Our target is a heavy metal-associated domain protein from Eubacteriales, and the binder is a 117-residue nanobody, with each chain numbered sequentially from its first residue.

Target sequence: MTKVFINGMSCEHCVNRVKQALEAIGGLSAVRVDLNGRCATFEGKASNAALISAIEEIGFEVSKIEDDE

Starting nanobody: QVQLQESGGGLVQAGGSLRLSCKASGIAVSDVKITWYRQAPGKERELVALITRLGLIATVDSVKGRFTISRDNVQNTVYLEMNNLKPEDTAVYYCNAREYETLRDYWGQGTQVTVSS

Folding the sequences together gives this model.
């Protein structure tokens, strides 16, 4: 499971945008976005570069990535 | 006006090293995400490495352990240190700066890296 901490999410529309951006990467499953926790979690593999690019391209900011493989 | 200038490219033998520089003016490198891309002839441009505004660093798997990105806020420059270079690393390397809130992009002109066998 990977957890990505995200600054700038303030509403349910932000949650949906982040979820869609992560799902577009490919190879990820069980994508969940937690507005109150300011994070997203998922299964599968993606490079940290792809994760950061996807999220920051839509206007949010990655503060941390935790990967407990 | 915002400008990015890449430098440090050149011709190098396989196994060699180069350090690319992306010098910014008109914007602080600490206020933006800097991404290095490369584009080989006949191929699509690909992301290589990035450093975020908050200093988070990531590289793609194909260059992991060989390329290192770093930022010098005093010289307003981002570096890409490339070690153990391979012929498949041959490309034009571009730096991109992306502002966090405005989503504006700025691009450098590119610097050629050629790795001979």

Every structure and every effect on binding described here is computed from models, and none has been tested at the bench.

## A58K + L103M

The first design carries two mutations, A58K in CDR2 and L103M in CDR3, and together they bring a large predicted loss of affinity. The parent, which is still the starting nanobody, stays in place. In it, Ala58 sits against the target's Asn48 and Ala49, while Leu103 rests on the target's Gly59. With both mutations in, the model no longer places either residue reliably, so there are no new contacts to read. One possible reason is that a long, charged lysine is a poor replacement for a tiny alanine in a close contact, but the pair doesn't tell us which mutation does the harm.

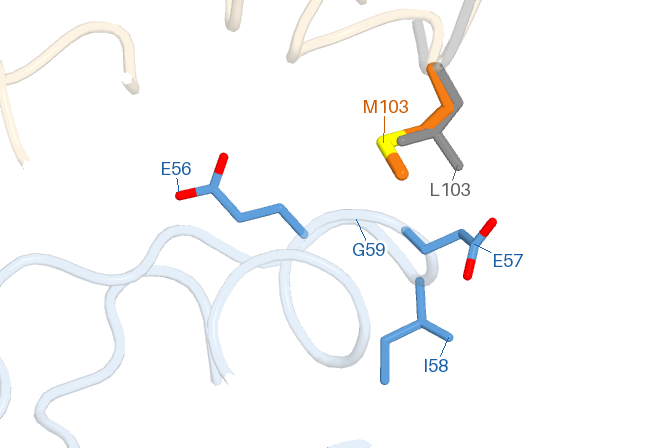
Close-up of L103M laid onto the parent's pose, with the old side chain in gray, the new one in orange and the target's Glu56, Glu57, Ile58 and Gly59 in blue. Only one of the repeated predictions is pictured each time, with dashes for its possible hydrogen bonds; the discussion ignores those that don't recur across predictions.

## R53I

Now a single mutation, R53I, in CDR2. Predicted affinity falls sharply, and the parent is unchanged. The binder's Arg53 forms a salt bridge with the target's Glu61. Isoleucine has no charge, so it cannot form that bridge, and the model loses its grip on where residue 53 goes. Because this mutation stands alone, the inference is fairly direct: the positive charge opposite Glu61 probably matters a great deal.

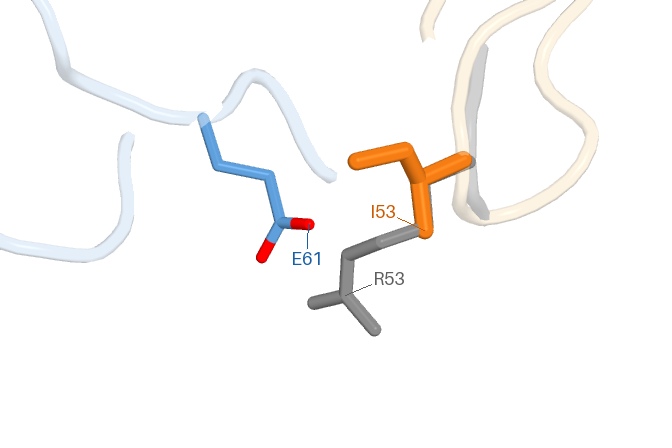
Close-up of R53I beside the target's Glu61.

## L50N

L50N, also in CDR2, leaves predicted affinity about where it was, so the parent keeps its leucine. Leu50 lies against the target's Ala49 and Ile52. Asn50 keeps both neighbors and adds a hydrogen bond from its side chain to the backbone of Ala49, while the binder's Leu47 also comes to rest on Ala49. A plausible reading is that the polar gain offsets the greasy surface given up.

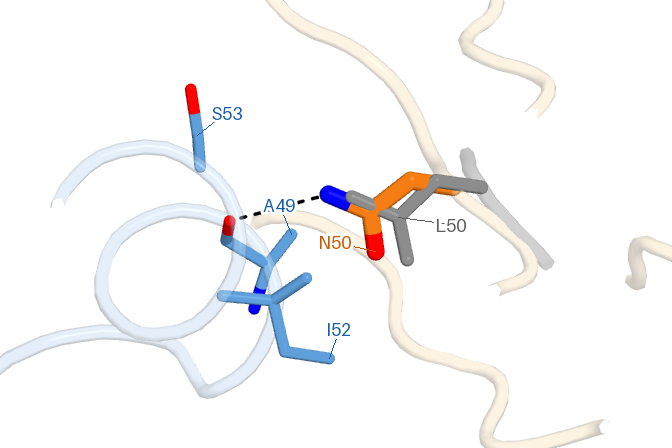
Close-up of L50N with the target's Ala49, Ile52 and Ser53.

## Y100L

In CDR3, Y100L is expected to make almost no difference to affinity, and the parent stands. Tyr100 covers the target's Phe60 and Glu61. Leu100 still reaches both and touches Gly59 as well, although the binder's Leu103 lets go of that same glycine. Leucine is smaller but still hydrophobic, which may be enough beside Phe60.

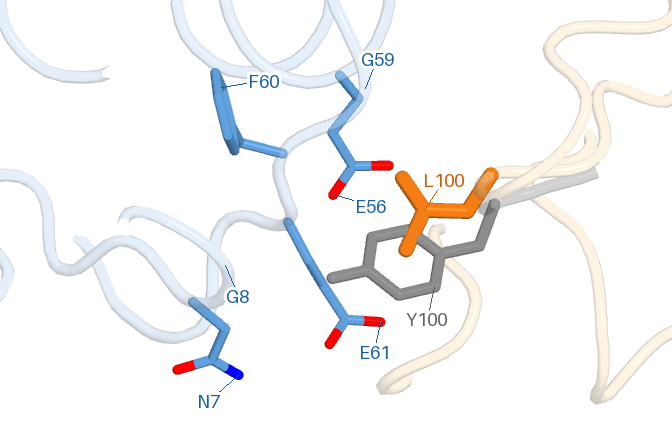
Close-up of Y100L with the target's Asn7, Gly8, Glu56, Gly59, Phe60 and Glu61.

## L56V + Y100N

This design pairs L56V in CDR2 with Y100N in CDR3. A predicted loss follows, and the parent does not change. Leu56 had been lying against the target's Ile52 and Val62; the shorter Val56 meets only Ser63. Asn100 makes no more than marginal contact with Gly59, Phe60 and Glu61. Both positions give up hydrophobic surface, which fits the loss, though the two contributions cannot be separated.

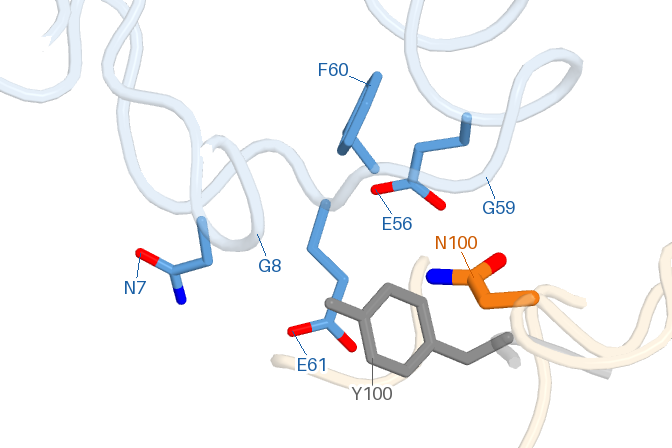
Close-up of Y100N with the target's Asn7, Gly8, Glu56, Gly59, Phe60 and Glu61.

## K33L + L50N + I57E

Three mutations arrive together: K33L in CDR1, with L50N and I57E in CDR2. The predicted gain is large, and this design becomes the parent, so all three are kept.

Lys33 had leaned on the target's Glu56; Leu33 only grazes Glu56 and Ile52. Asn50 again bonds to the backbone of Ala49 and stays against Ala49 and Ile52. Residue 57 has no steady target contact before or after. Elsewhere, the binder's Tyr37 gains a hydrogen bond to Glu57 and Leu47 settles on Ala49 and Ala50, while Leu103 leaves Gly59.

L50N made no real difference by itself in the starting design, so the gain probably depends on K33L, I57E or the combination. The contacts can't say which.

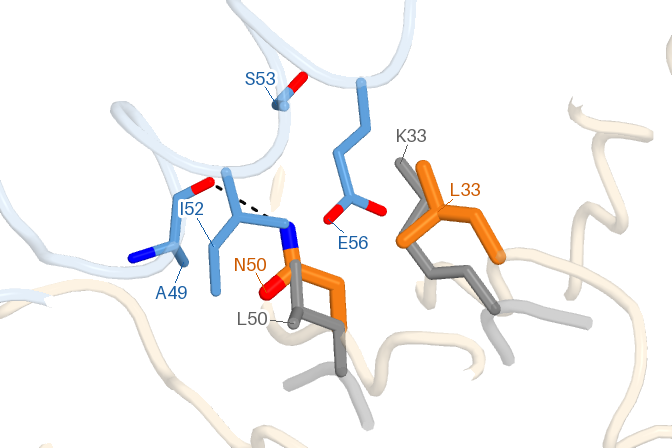
Close-up of L50N and K33L with the target's Ala49, Ile52, Ser53 and Glu56.

## L33I + Y100W

Next come L33I in CDR1 and Y100W in CDR3, and predicted affinity falls. The parent remains the triple mutant. In that parent, Tyr100 has turned to the target's Glu56, touching it and hydrogen-bonding to it. Trp100 goes to Phe60 and Glu61 instead, and Tyr37 loses its bond to Glu57. Ile33 now rests on Glu56, and Leu103 regains Gly59. The lost polar contacts may outweigh the added surface, but L33I could also contribute.

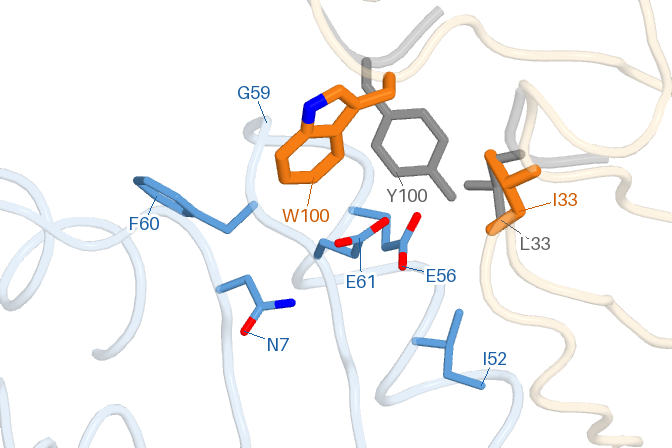
Close-up of Y100W and L33I with the target's Asn7, Ile52, Glu56, Gly59, Phe60 and Glu61.

## T52I + R53Y + Y100R

This design combines T52I and R53Y in CDR2 with Y100R in CDR3. It is expected to reduce affinity severely, and the parent holds. Before the change, the binder's Thr52 touches the target's Ile52 and Glu56, Arg53 pairs with Glu61, and Tyr100 bonds to Glu56. Afterwards none of the three new residues can be placed with confidence. Tyrosine, like the isoleucine tried earlier at position 53, lacks the positive charge that faces Glu61, and that is a likely part of the problem. The other two mutations may add to it.

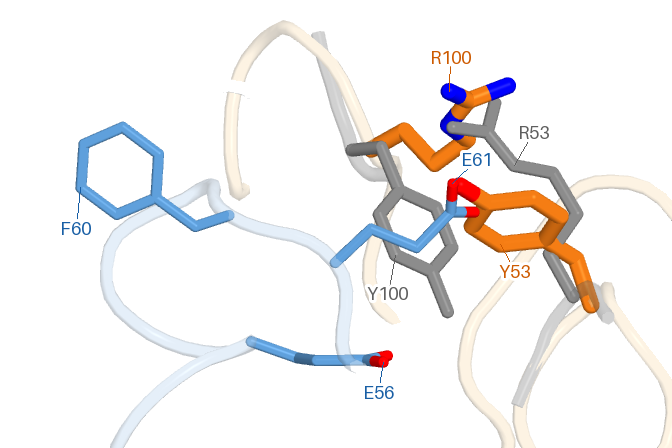
Close-up of Y100R and R53Y laid onto the parent's pose, with the target's Glu56, Phe60 and Glu61.

## E101R

One mutation in CDR3, E101R, gives a predicted gain, and it joins the parent. Neither Glu101 nor Arg101 has a steady contact with the target. Around it, Leu103 returns to Gly59, but Arg98 loses its hydrogen bond to the backbone of Glu57 and Tyr100 loses its contact with Glu56. Contacts alone, then, do not account for the improvement. Charge offers a tentative explanation: the target's surface here carries Glu56, Glu57 and Glu61, and the mutation replaces a negative residue with a positive one.

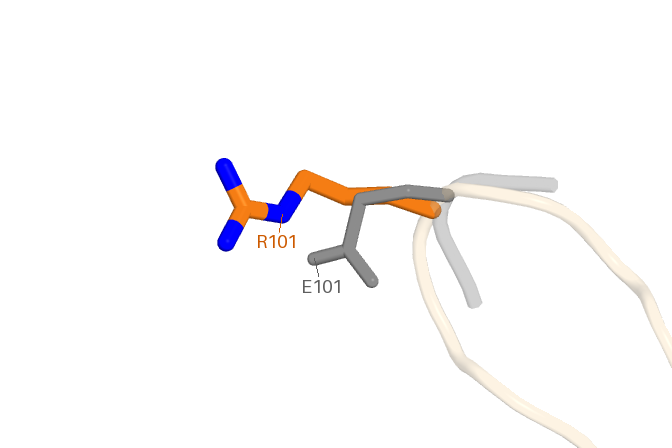
Close-up of E101R, where no target residue is near enough to be drawn.

## L103Y

With L103Y, in CDR3, predicted affinity holds steady and the parent keeps its leucine. Leu103 now sits on the target's Ile58 and Gly59. Tyr103 has only slight contact with Ile58 and with Arg17. It trades a snug aliphatic contact for a loose aromatic one at no clear predicted cost, which suggests that leucine's contact here is worth little.

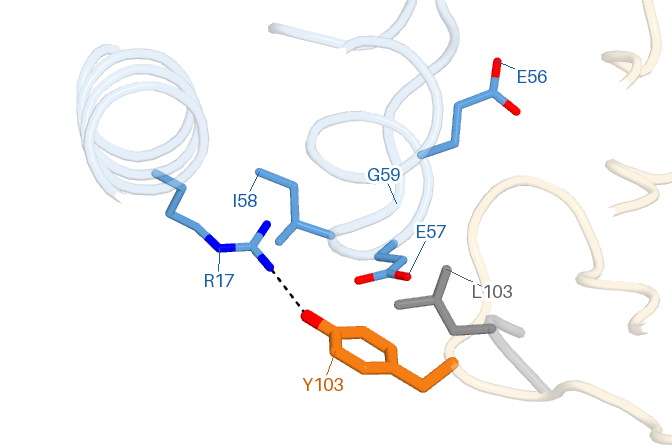
Close-up of L103Y with the target's Arg17, Glu56, Glu57, Ile58 and Gly59.

## N50L

N50L puts the original CDR2 leucine back into the current parent. Predicted affinity drops, so asparagine stays. Leu50 touches Ala49, Ile52 and Ser53, one residue more than Asn50 does, but it cannot make the side-chain hydrogen bond to the backbone of Ala49. Leu47 also lets go of Ala50, while Leu56 picks up Ser63. The missing bond is a reasonable suspect. Since the same exchange was neutral in the starting design, asparagine's predicted value seems to depend on its surroundings.

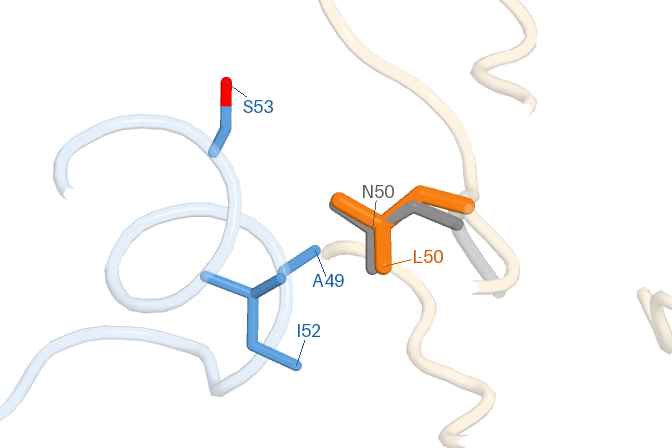
Close-up of N50L with the target's Ala49, Ile52 and Ser53.

## L33K + T59M

Here L33K restores the original CDR1 lysine, and T59M changes the end of CDR2. A large predicted loss results, and neither is kept. Lys33 touches the target's Glu56, just as Leu33 does. Met59, like Thr59, has only fleeting contact, now with Ser47 and Ala49 but not Asn48. Arg98 even gains a bond to the backbone of Glu57, while Leu103 gives up Ile58. These contacts don't explain so large a drop. What they do show is that opposite charges at Lys33 and Glu56 are no guarantee of a better prediction.

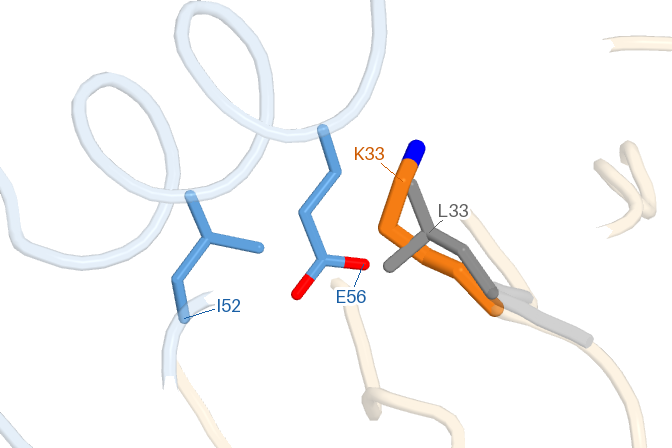
Close-up of L33K with the target's Ile52 and Glu56.

## L33P

L33P tests the same CDR1 position alone, and it is predicted to weaken binding. The parent keeps Leu33. Pro33 still rests on Glu56, and Arg98 gains its bond to the backbone of Glu57, but Leu103 loses both Ile58 and Gly59. Proline's rigid ring restricts the backbone, so it may disturb the loop even though its own contact survives.

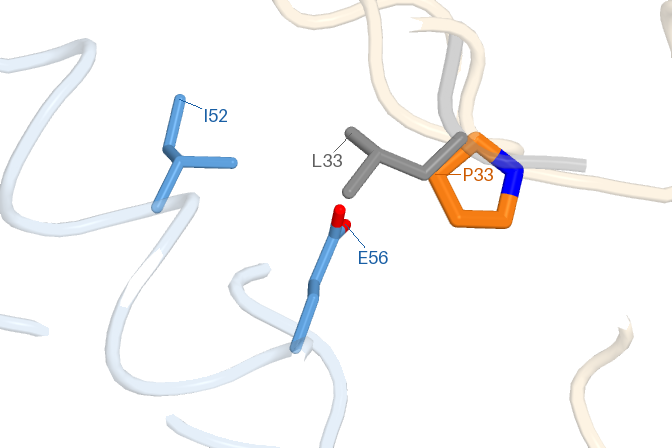
Close-up of L33P with the target's Ile52 and Glu56.

## L54W + R98Q

L54W in CDR2 is joined by R98Q in CDR3. Predicted affinity falls a long way, and the parent is unaltered. Trp54 keeps leucine's two neighbors, Glu61 and Ser63. Gln98 retains only a faint contact with Glu56, where Arg98 had lain against Glu57. Leu47 also leaves Ala50, and Thr52 leaves Glu56. Losing arginine's positive charge beside these glutamates may hurt, but the bulky tryptophan could be at fault too.

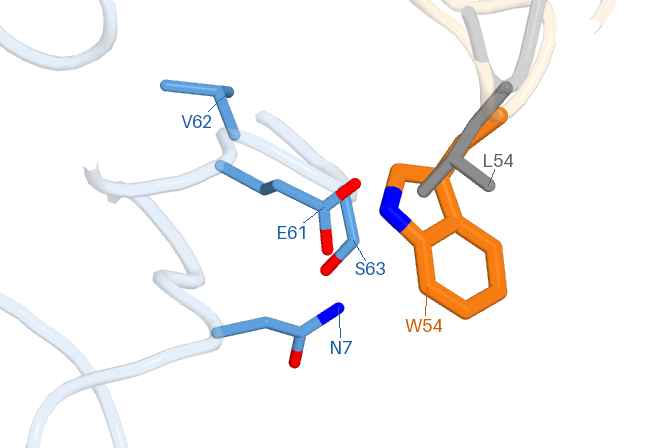
Close-up of L54W with the target's Asn7, Glu61, Val62 and Ser63.

## L56G

L56G, alone in CDR2, is expected to reduce affinity greatly, and Leu56 remains. In the parent this leucine lies against the target's Ile52, Val62 and Ile65. Glycine has no side chain to offer, so all three contacts vanish, and Thr52 loses Glu56 as well. The likely reason is simple: a hydrophobic contact is left empty.

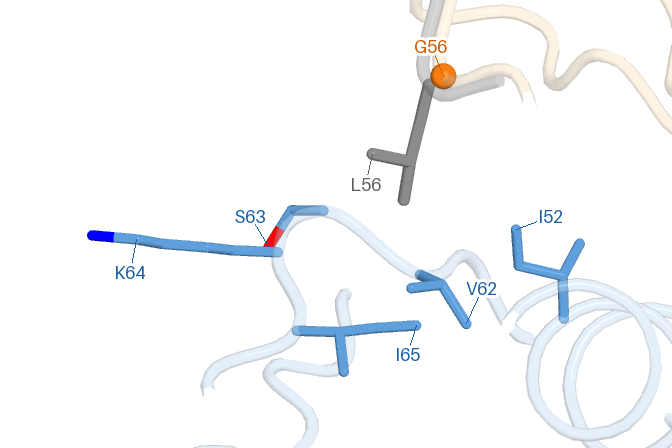
Close-up of L56G with the target's Ile52, Val62, Ser63, Lys64 and Ile65.

## L33S + N50L

This design combines L33S in CDR1 with N50L in CDR2. We see a predicted loss, and the parent carries on unchanged. Ser33 forms a hydrogen bond to Glu56, which looks attractive on paper. Leu50, however, again gives up the bond to the backbone of Ala49 while reaching Ser53, and Leu47 leaves Ala50. N50L already lowered predicted affinity alone, so it may explain much of this result; serine's own share is unknown.

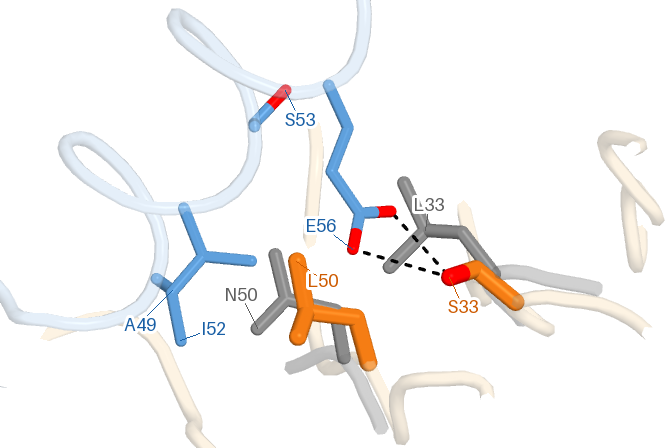
Close-up of N50L and L33S with the target's Ala49, Ile52, Ser53 and Glu56.

## N50W + L56Y

Two CDR2 residues become large aromatics, N50W and L56Y. The outcome is a steep predicted loss, with the parent left as it was. Asn50 had its bond to Ala49, and Leu56 its contacts with Ile52, Val62 and Ile65. Neither replacement can be placed reliably. Both side chains are much bulkier than the ones they replace, so crowding is a fair guess, though we can't divide the blame.

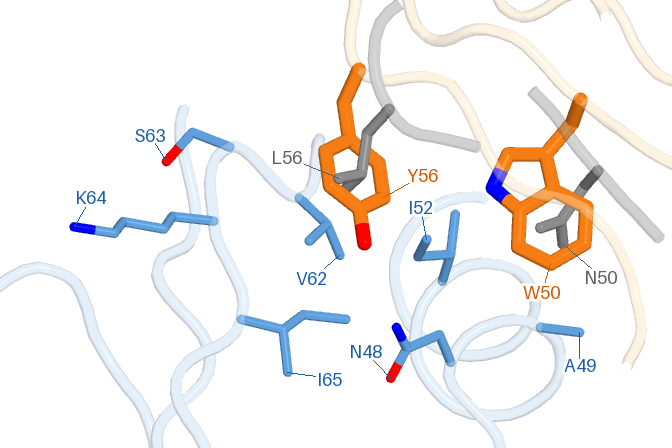
Close-up of N50W and L56Y with the target's Asn48, Ala49, Ile52, Val62, Ser63, Lys64 and Ile65.

## L56I + L103N

L56I in CDR2 comes with L103N in CDR3. Predicted affinity rises, and both mutations enter the parent. Ile56 stays on Val62 and meets Ser63, giving up Ile52 and Ile65. Asn103 leaves Ile58 and Gly59, and its side chain hydrogen-bonds to the backbone of Glu57. That new polar contact may help, but the pair leaves the credit shared.

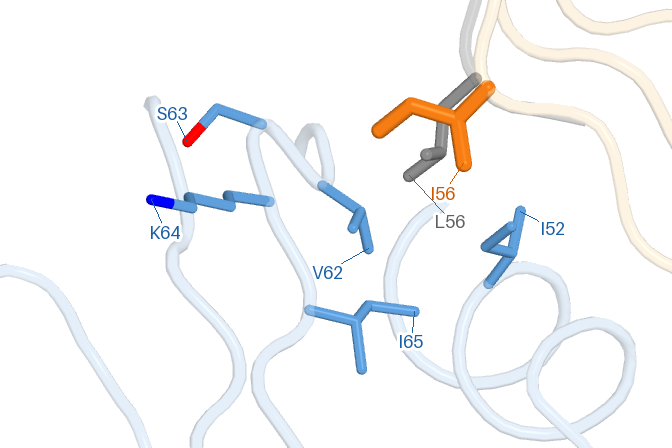
Close-up of L56I with the target's Ile52, Val62, Ser63, Lys64 and Ile65.

## The best design

This last parent is the best of the series, with a large predicted gain over the starting nanobody. It carries K33L, L50N, L56I, I57E, E101R and L103N.

Best design: QVQLQESGGGLVQAGGSLRLSCKASGIAVSDVLITWYRQAPGKERELVANITRLGIEATVDSVKGRFTISRDNVQNTVYLEMNNLKPEDTAVYYCNAREYRTNRDYWGQGTQVTVSS

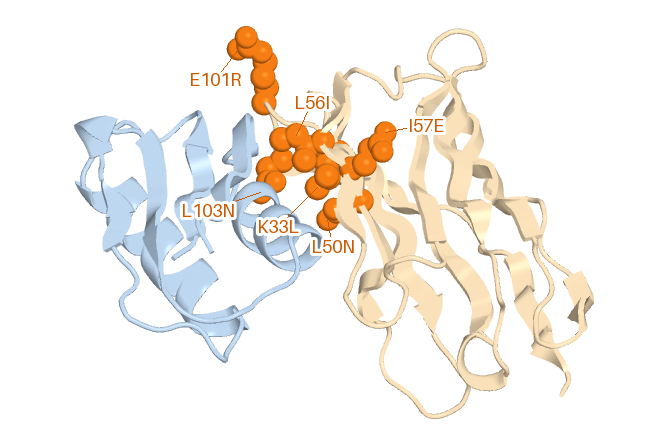
The whole complex, with the target in pale blue, the binder in pale orange and the side chains that differ from the start as orange spheres.

## What this target wants from a binder

The predictions favor a CDR2 that mixes charge, polarity and modest hydrophobic side chains. The clearest request is for arginine at 53, facing Glu61: isoleucine alone brings a large predicted loss, and tyrosine appears in another. At 56, they favor a mid-sized aliphatic residue near Val62. Glycine is the one to avoid; valine and tyrosine also sit in losing designs, but only alongside other mutations. At 50, asparagine is favored in the improved background for its bond to the backbone of Ala49, though it was neutral at the start.

At 33, beside Glu56, leucine is the favored choice. Proline lowers predicted affinity by itself, while isoleucine, serine and the original lysine do so only in combinations.

In CDR3, tyrosine at 100 serves well near Phe60 and Glu61, and leucine matched it in the starting design. Asparagine, tryptophan and arginine there all came with other mutations in losing designs, so the case against them is weaker. Arginine at 101 is favored without any direct contact, perhaps because the target is acidic here. Arginine at 98 looks worth keeping near Glu57, though it was only tested together with L54W. Position 103 is more forgiving: tyrosine is neutral, and asparagine belongs to a winning pair.

Finally, the predictions advise caution with bulk and with lone contacts. Large replacements in CDR2 accompany several heavy losses, and a new hydrogen bond or an opposite charge does not ensure a better design.